# Fitting an antibody to an acidic surface of a VapC toxin

A surface that mixes carboxylates with nonpolar side chains poses a chemical problem: a binder must cover the hydrophobic parts without stripping water from charges it cannot compensate. The target here, a type II toxin-antitoxin system VapC family toxin from a Candidatus Pacearchaeota archaeon, presented such a surface across helices, strands and loops. The binder was an antibody Fv.

Target sequence: MEKVVRKICLDTDVLINMARDDSRTKEAIEAFDADFYTTTVNVFELWQGHRNGEETMELLEPLIKVGFDEKSAFTAGDIQRNLFNKGDVLDFRDLFIGAVCIRHDLELLTFNLKHFGRLKRFGLKLVRT

Starting design: VH: EVQLQQSGAELVKPGASVKLSCTASGFTITDHYIHWVKQRPEQGLEWIGRIYPENGSTKYDPKFQGKATITADTSSNSAYLQLSSLTSEDTAVYYCSRSLGANALGYWGQGTLVTVSA VL: DIQMTQSPSSLSASLGGKVTITCKASQDVLIWVAWYQHKPGKGPRLLIHYAKRLQPGIPSRFSGSGSGRDYSFSISNLEPEDIATYYCLQARGLPTFGGGTKLEIK

This is the structural model for those sequences.
């Protein structure tokens, strides 16, 4: 029997809580039977704000990194055009992370459900807690 | 098919240097970490270091600082391990490996035996 | 930097039986642990990563578990082809292997 492997992308706020040894976050990750990802946009966010490069690299090295590629850019552009036409706008960082996740069929684990919930109608899957 | 083909066995004298090769097929090494691992006779596996060939960035286990030098040549799709100032403790099988994008060493070469003998 | 203490160093077990190997990390490595099979004359083979994720093509009689500092690897329904040395690897920091477990089947 072939088992479908879940692909879970860890958002920046989740990664920060992991670095702080937040027990709820660590228990959640331990409970999933999945491959774990993050995006190069998340890498950028962590790297620009780090105070200890070695600790930041240790946090990132176990994760599969997925880049913001050309197809992700088209996906992001289509979503933002739709949002503009409806008088709505999403922050570029959240938009780009969401687009990468949609393009690569990743479930996003985030504490920022308000912002990312707006992307569900475009195919974004959010990890349910 | 992803493969890592390693150079043949080496017999070298103490104090010499040796350079081992690892040539990839089925993928380009540019965007993948290439790792080197040592196994002495009747001993376990020891991680030596890794290279990211796109930018040449390397990282080593402290035990191999000054002993091992890892390089890559993207034009030949190959990575190299150079061992200097050889002693009997360097007699081992050396493996190259490609990560699976999550720091797990998923694809492995067949190993190269290095024998250091006077 | 991070040490992996693997136990036992050797095992002898019967065909069809079950064995369990453990690794203890010197600090929390969450689930960033992999398990390898190594046979003489061949490169190591990745069996499990992320502590419990079976690699494609690996039989389900191999399993892994654990979190934090404590990790286990089991083989059930032992077959003659399982004669090998098994290693854990932590990947949170600079990769380090456990000392290995030689499995013999009687």
């Amino acid at each position: 029997m072939e088992k479908v492997v879940r692909k879970i992308c860890l958002d920046t706020d989740v990664l920060i809580n992991m670095a702080r040894d937040d027990s709820r976050t660590k228990e959640a990750i331990e409970a999933f039977d999945a491959d774990f990802y993050t995006t190069t946009v998340n890498v950028f966010e962590l790297w620009q704000g780090h105070r200890n490069g070695e600790e930041t690299m240790e946090l990132l090295e176990p994760l599969i990194k997925v880049g913001f590629d050309e197809k992700s850019a088209f996906t992001a552009g289509d979503i933002q055009r739709n949002l503009f036409n409806k008088g709505d706008v999403l922050d570029f960082r959240d938009l780009f992370i969401g687009a990468v996740c949609i393009r690569h069929d990743l479930e996003l684990l985030t504490f920022n459900l308000k912002h990312f919930g707006r992307l569900k109608r475009f195919g974004l899957k959010l990890v349910r807690t | 098919e992803v493969q890592l083909q390693q150079s043949g066995a080496e017999l070298v004298k103490p104090g010499a240097s040796v350079k081992l090769s690892c040539t990839a097929s089925g993928f380009t090494i540019t965007d993948h970490y290439i790792h080197w691992v040592k196994q002495r006779p009747e001993q376990g596996l020891e991680w030596i270091g890794r290279i990211y060939p796109e930018n040449g960035s390397t990282k080593y286990d402290p035990k191999f600082q000054g002993k091992a030098t890892i390089t890559a040549d993207t034009s030949s799709n190959s990575a190299y391990l150079q061992l200097s100032s050889l002693t009997s403790e360097d007699t081992a099988v050396y493996y190259c490996s490609r990560s699976l994008g999550a720091n797990a060493l998923g694809y492995w070469g067949q190993g190269t035996l290095v024998t250091v003998s006077a | 930097d991070i040490q992996m203490t693997q136990s036992p160093s050797s095992l002898s077990a019967s065909l069809g039986g079950k064995v369990t190997i453990t690794c203890k990390a010197s600090q929390d490595v969450l689930i960033w642990v992999a398990w390898y099979q190594h046979k003489p004359g061949k490169g190591p083979r990745l069996l499990i990563h992320y502590a419990k994720r079976l690699q494609p093509g690996i039989p389900s009689r191999f399993s892994g578990s654990g979190s934090g500092r404590d990790y286990s690897f089991s083989i059930s329904n032992l077959e003659p082809e399982d004669i090998a040395t098994y290693y854990c690897l932590q990947a949170r920091g600079l990769p380090t292997f456990g000392g290995g477990t030689k499995l013999e089947i009687k």

Residues are numbered sequentially along each chain, not by an antibody convention. All structures and effects were computed, and none was confirmed by experiment. Each trial was built on and compared with the template, the best design up to that point.

## Trial 1

Heavy-chain Ala102 to Gly and light-chain Pro95 to Arg were together predicted to stabilize the complex greatly. In CDR-H3, Ala102 had only grazed target Glu61 and Leu63, whereas glycine formed a main-chain hydrogen bond with the backbone of target Pro62. In CDR-L3, Pro95 had lacked a consistent contact, whereas arginine formed a salt bridge with target Glu61. Closer backbone approach and charge pairing may both have helped. This design became the template.

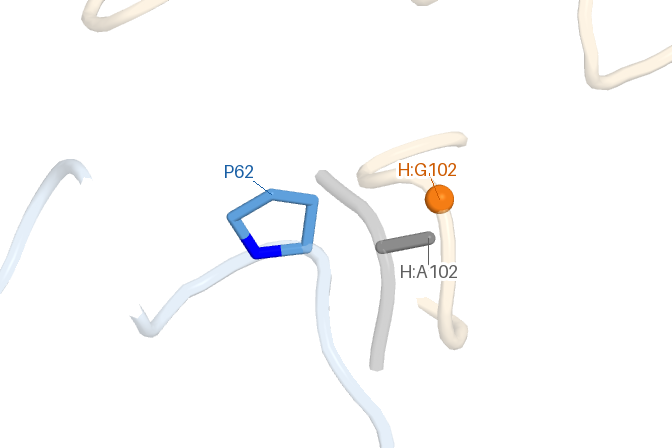
Heavy-chain Ala102 to Gly near target Pro62, with the old binder laid onto the new pose, the old side chain gray, the new residue orange and the target blue. Dashes in these pictures mark polar contacts in a single prediction; the discussion ignores those that don't recur across predictions.

## Trial 2

Light-chain Lys52 to Tyr and Arg53 to Asn, both in CDR-L2, gave a much poorer predicted binder and were discarded. Lys52 had made only glancing contact, but Arg53 had rested against target Val5, paired with Asp33 and Asp35, and hydrogen-bonded to the Ala34 backbone. The variant could not be placed reliably on the target. Asparagine, short and neutral, probably could not replace those interactions.

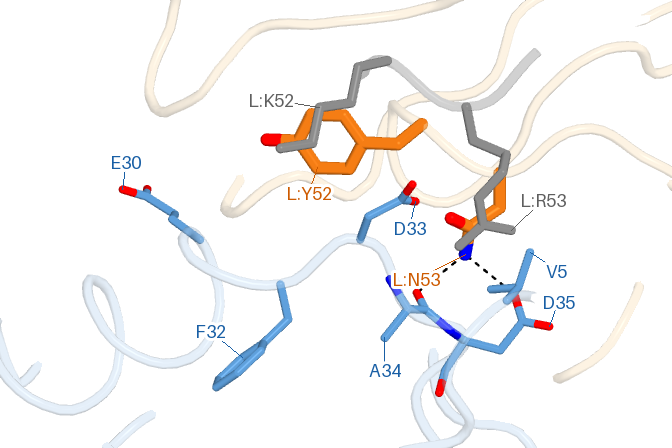
Light-chain Lys52 to Tyr and Arg53 to Asn, with target Val5, Glu30, Asp33 and Asp35.

## Trial 3

Heavy-chain Ser57 to Arg left predicted stability essentially unchanged. This CDR-H2 serine had no regular partner, while arginine reached target Glu54 to form a salt bridge. The attraction may only have repaid the cost of desolvating and ordering a flexible side chain. The template kept serine.

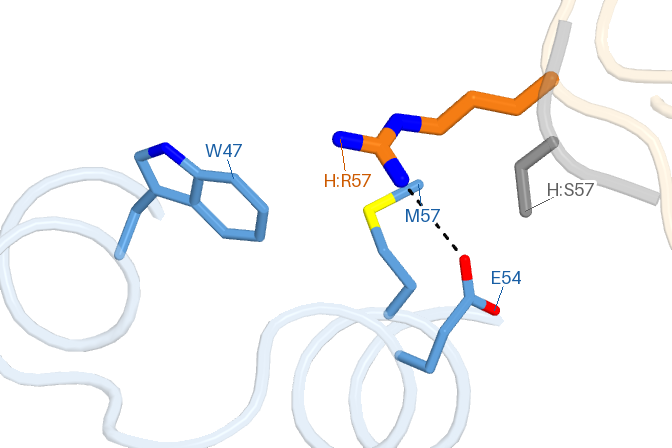
Heavy-chain Ser57 to Arg, with target Trp47, Glu54 and Met57.

## Trial 4

Light-chain Leu94 to Pro was predicted to stabilize the complex. Leucine had made no lasting contact from CDR-L3, but proline lay against target Glu58. Heavy-chain Tyr33 also gained contact with target Met57, while light-chain Tyr50 left target Asp35. Proline restricts backbone rotation and may have steadied the loop carrying light-chain Arg95. The substitution entered the template.

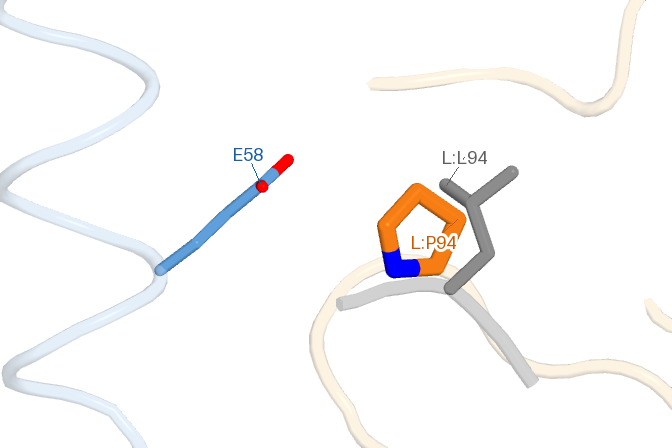
Light-chain Leu94 to Pro beside target Glu58.

## Trial 5

Heavy-chain Gly102 to Leu with light-chain Arg92 to Gln was predicted to destabilize the complex severely. Leucine touched target Ile64 but lacked glycine's backbone bond to target Pro62. In CDR-L3, Arg92 had formed a salt bridge with target Asp21, whereas glutamine found no steady partner. Either loss could have been responsible, and neither substitution was kept.

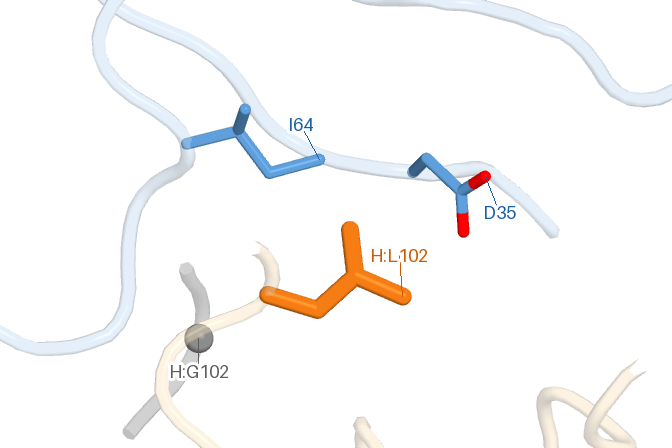
Heavy-chain Gly102 to Leu near target Asp35 and Ile64, with the old binder superimposed on the new pose.

## Trial 6

Heavy-chain Tyr33 to Phe and light-chain Arg53 to His produced a far poorer predicted binder, so the template stood. Tyr33, in CDR-H1, had lain against target Met57 and Glu61, and Arg53 had bridged target Asp33 and Asp35. The pair removed a hydroxyl and most of a positive charge, but the modelled arrangement was too uncertain to reveal new contacts.

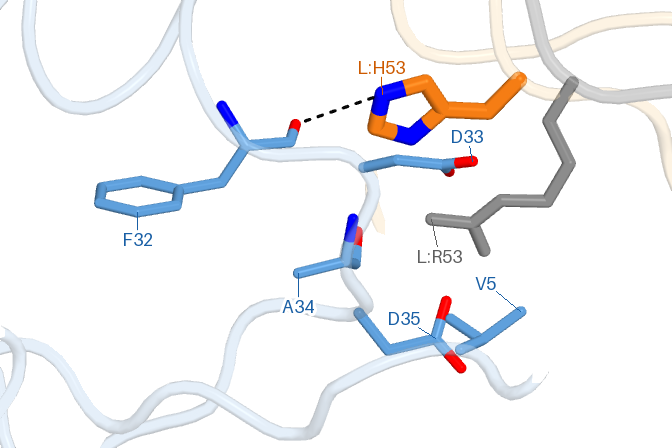
Light-chain Arg53 to His, with target Val5 and Phe32 through Asp35.

## Trial 7

Heavy-chain Tyr33 to Phe alone was predicted to destabilize the complex strongly. Phenylalanine still met target Met57 and Glu61, so the contacts did not explain the result. The comparison implicated the hydroxyl, although no hydrogen bond from it to the target had been seen. Tyrosine was retained.

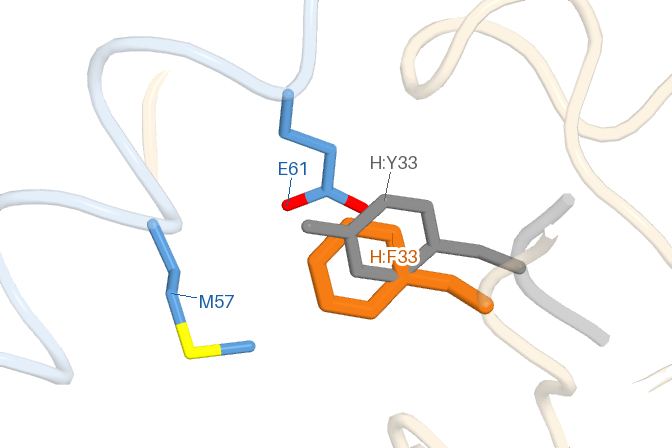
Heavy-chain Tyr33 to Phe beside target Met57 and Glu61.

## Trial 8

Combining heavy-chain Gly102 to Lys with light-chain Arg53 to Asp yielded a much poorer predicted binder, which was set aside. No dependable binding geometry emerged. Aspartate would plausibly be repelled by target Asp33 and Asp35, arginine's former partners, while lysine added bulk where glycine had bonded to the backbone of target Pro62.

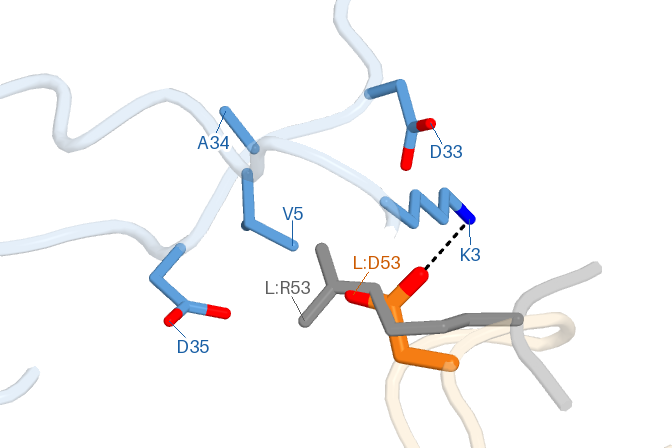
Light-chain Arg53 to Asp, with target Lys3, Val5, Asp33, Ala34 and Asp35.

## Trial 9

Heavy-chain Asn103 to Thr and light-chain Leu30 to Ile made a poorer predicted binder. In CDR-H3, threonine kept asparagine's contact with target Pro62 but not Glu61. In CDR-L1, isoleucine kept target Met18 and Lys26 but lost Ile29 and Glu30. Hydrogen bonds from heavy-chain Gly102 and light-chain Arg53 to the target backbone also disappeared. Both new side chains branch at the beta carbon, which may have disturbed the fit. Neither was adopted.

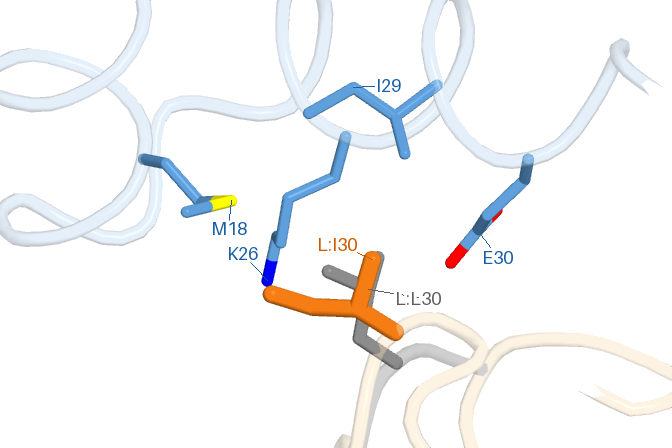
Light-chain Leu30 to Ile, with target Met18, Lys26, Ile29 and Glu30.

## Trial 10

Heavy-chain Tyr33 to His and Asn103 to Ser were predicted to destabilize the complex greatly. Histidine merely brushed target Met57 and Glu61, where tyrosine had packed, and serine held target Pro62 but lost Glu61. Heavy-chain Gly102 and light-chain Arg53 again lost their bonds to the target backbone. The smaller residues probably covered this patch less well, and the template was unchanged.

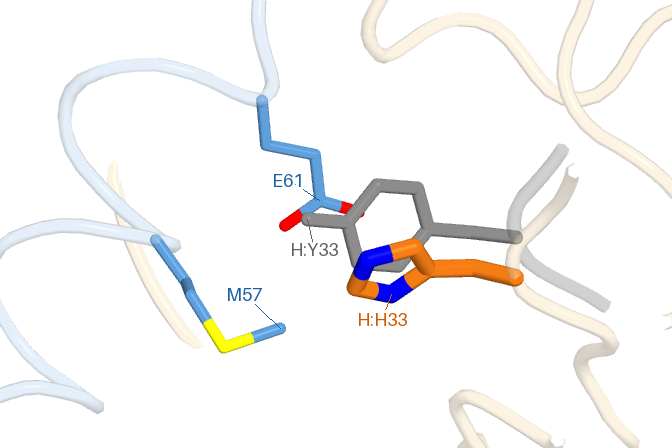
Heavy-chain Tyr33 to His beside target Met57 and Glu61.

## Trial 11

Light-chain Tyr50 to Trp resulted in a far poorer predicted binder and was dropped. The CDR-L2 tyrosine had contacted target Phe36; tryptophan added Ala34, Asp35, Ile64 and a hydrogen bond to the Pro62 backbone. However, heavy-chain Gly102 lost its own bond to Pro62, and light-chain Arg53 lost its links to target Asp33 and Ala34. The larger ring apparently gained contacts at the expense of more valuable ones.

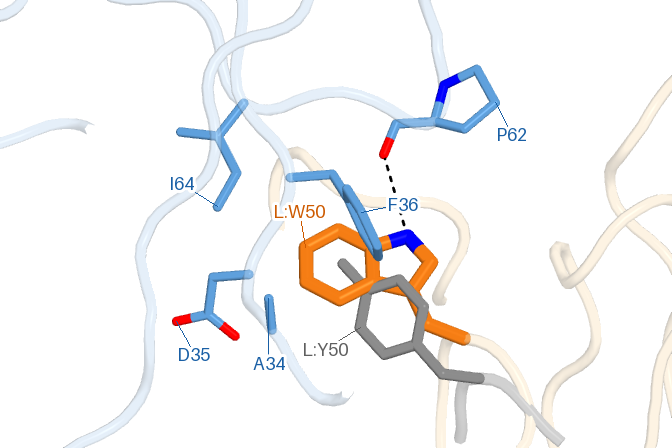
Light-chain Tyr50 to Trp, with target Ala34, Asp35, Phe36, Pro62 and Ile64.

## Trial 12

Heavy-chain Gly102 to Leu, on its own, was predicted to destabilize the complex sharply. Contact with target Ile64 again replaced the backbone bond to Pro62, and light-chain Arg53 lost its bond to target Ala34. Leucine thus sufficed for a large penalty without the glutamine of trial 5, perhaps because its bulk held the backbones apart. Glycine stayed.

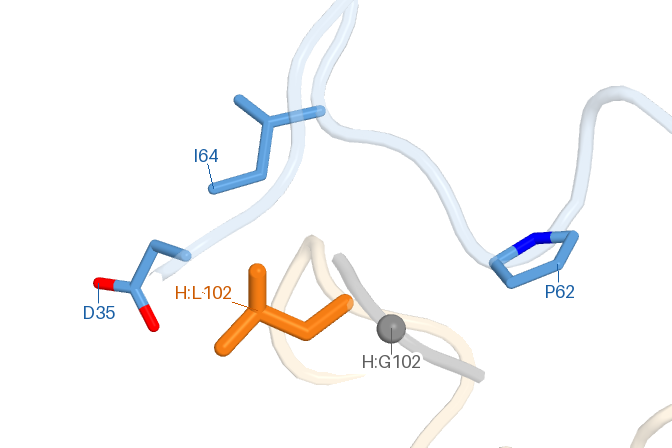
Heavy-chain Gly102 to Leu near target Asp35, Pro62 and Ile64, with the old binder overlaid on the new pose.

## Trial 13

Heavy-chain Tyr33 to Arg together with Gly102 to Leu gave a much poorer predicted binder. Arginine formed a salt bridge with target Glu61 but gave up tyrosine's contact with Met57, while leucine again traded the target Pro62 bond for Ile64. The new charge pair did not rescue the leucine variant, and arginine's own effect remained unresolved. Both substitutions were discarded.

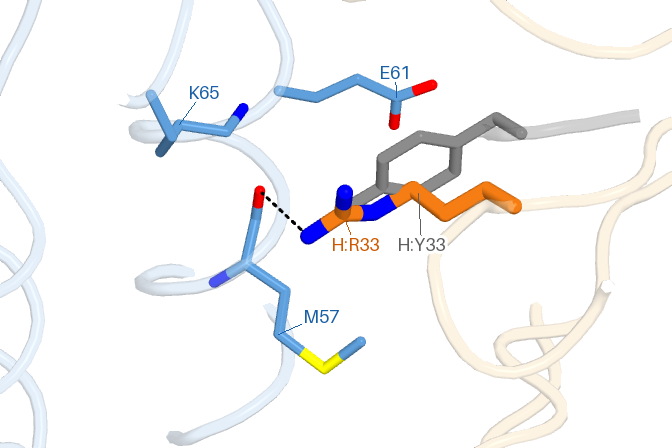
Heavy-chain Tyr33 to Arg, with target Met57, Glu61 and Lys65.

## Trial 14

Heavy-chain Gly101 to Pro produced a better predicted binder. This CDR-H3 glycine had only skimmed target Pro62 and Ile64, whereas the proline ring settled against Ile64 with no contacts lost elsewhere. It probably supplied hydrophobic surface while stiffening the loop beside heavy-chain Gly102. The variant became the template.

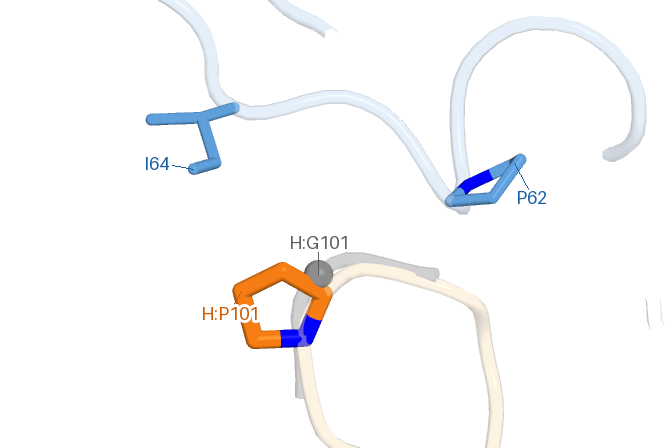
Heavy-chain Gly101 to Pro beside target Pro62 and Ile64.

## Trial 15

Heavy-chain Ser57 to Arg with light-chain Arg53 to His was predicted to destabilize the complex strongly. Arg57, like serine, scarcely reached target Met57, which heavy-chain Tyr33 no longer touched. His53 contacted target Ala34 and hydrogen-bonded to Asp33, but lacked arginine's salt bridges to Asp33 and Asp35. Since Ser57 to Arg had been neutral on an earlier template, histidine was the likelier cause. Neither was carried forward.

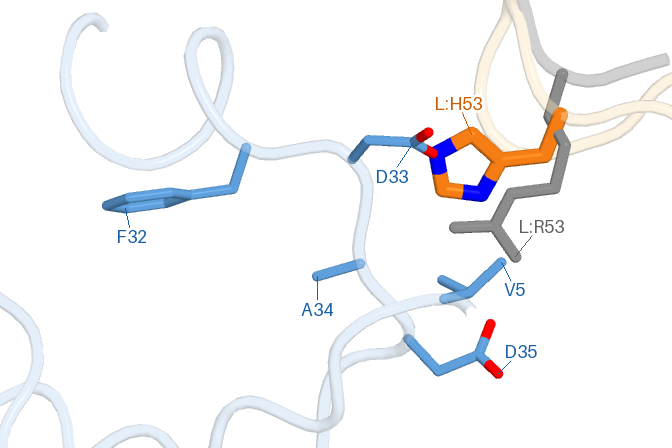
Light-chain Arg53 to His, with target Val5, Asp33, Ala34 and Asp35.

## Trial 16

Heavy-chain Asn103 to Asp and light-chain Arg95 to Pro made a far poorer predicted binder. Aspartate kept asparagine's contacts with target Glu61 and Pro62 but placed a negative charge beside Glu61, just as proline removed the salt bridge to it. Heavy-chain Tyr33 and Tyr52 also lost their packing on the target. Uncompensated repulsion was a plausible cause, and the template was retained.

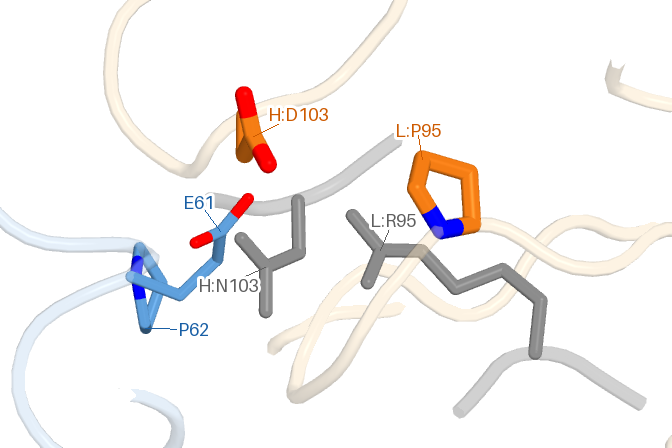
Heavy-chain Asn103 to Asp and light-chain Arg95 to Pro, with target Glu61 and Pro62.

## What this target wants from a binder

The best design came from trial 14 and was a far better predicted binder than the start, with a confidently modelled interface. It carried heavy-chain Gly101 to Pro and Ala102 to Gly, and light-chain Leu94 to Pro and Pro95 to Arg.

Final design: VH: EVQLQQSGAELVKPGASVKLSCTASGFTITDHYIHWVKQRPEQGLEWIGRIYPENGSTKYDPKFQGKATITADTSSNSAYLQLSSLTSEDTAVYYCSRSLPGNALGYWGQGTLVTVSA VL: DIQMTQSPSSLSASLGGKVTITCKASQDVLIWVAWYQHKPGKGPRLLIHYAKRLQPGIPSRFSGSGSGRDYSFSISNLEPEDIATYYCLQARGPRTFGGGTKLEIK

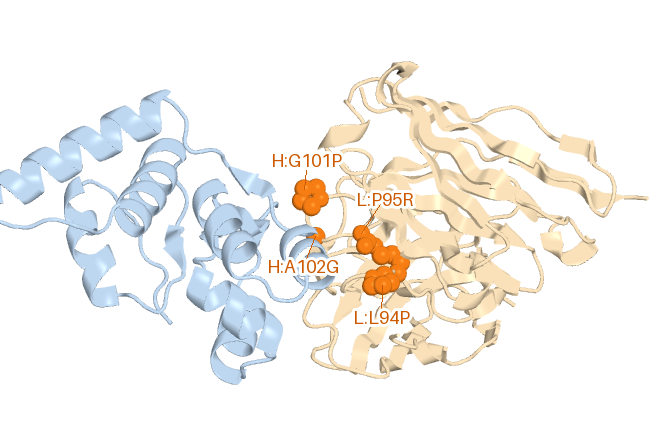
The whole final complex, with the target pale blue, the binder pale orange and side chains that differ from the start as orange spheres.

The predictions favored well-placed positive charges: light-chain Arg53 against target Asp33 and Asp35, and light-chain Arg95 against Glu61, although neither was varied alone. Light-chain Arg92 and heavy-chain Arg50 and Lys59 paired with target Asp21, Glu54 and Glu58, respectively. Around target Pro62 and Ile64, the predictions favored a compact heavy-chain loop, with proline at 101, glycine at 102 for backbone bonding, and neutral asparagine at 103. Packing came from heavy-chain Tyr33, whose hydroxyl appeared to matter, from light-chain Pro94 when it was introduced, and from light-chain Leu30 and Ile31 against target Ile29 and Glu30.

The predictions disfavored bulk at heavy-chain 102, tryptophan at light-chain 50, and designs that shortened light-chain Arg53 or brought acids near the target's carboxylates. Added contacts tended to help when the existing backbone bonds and charge pairs survived.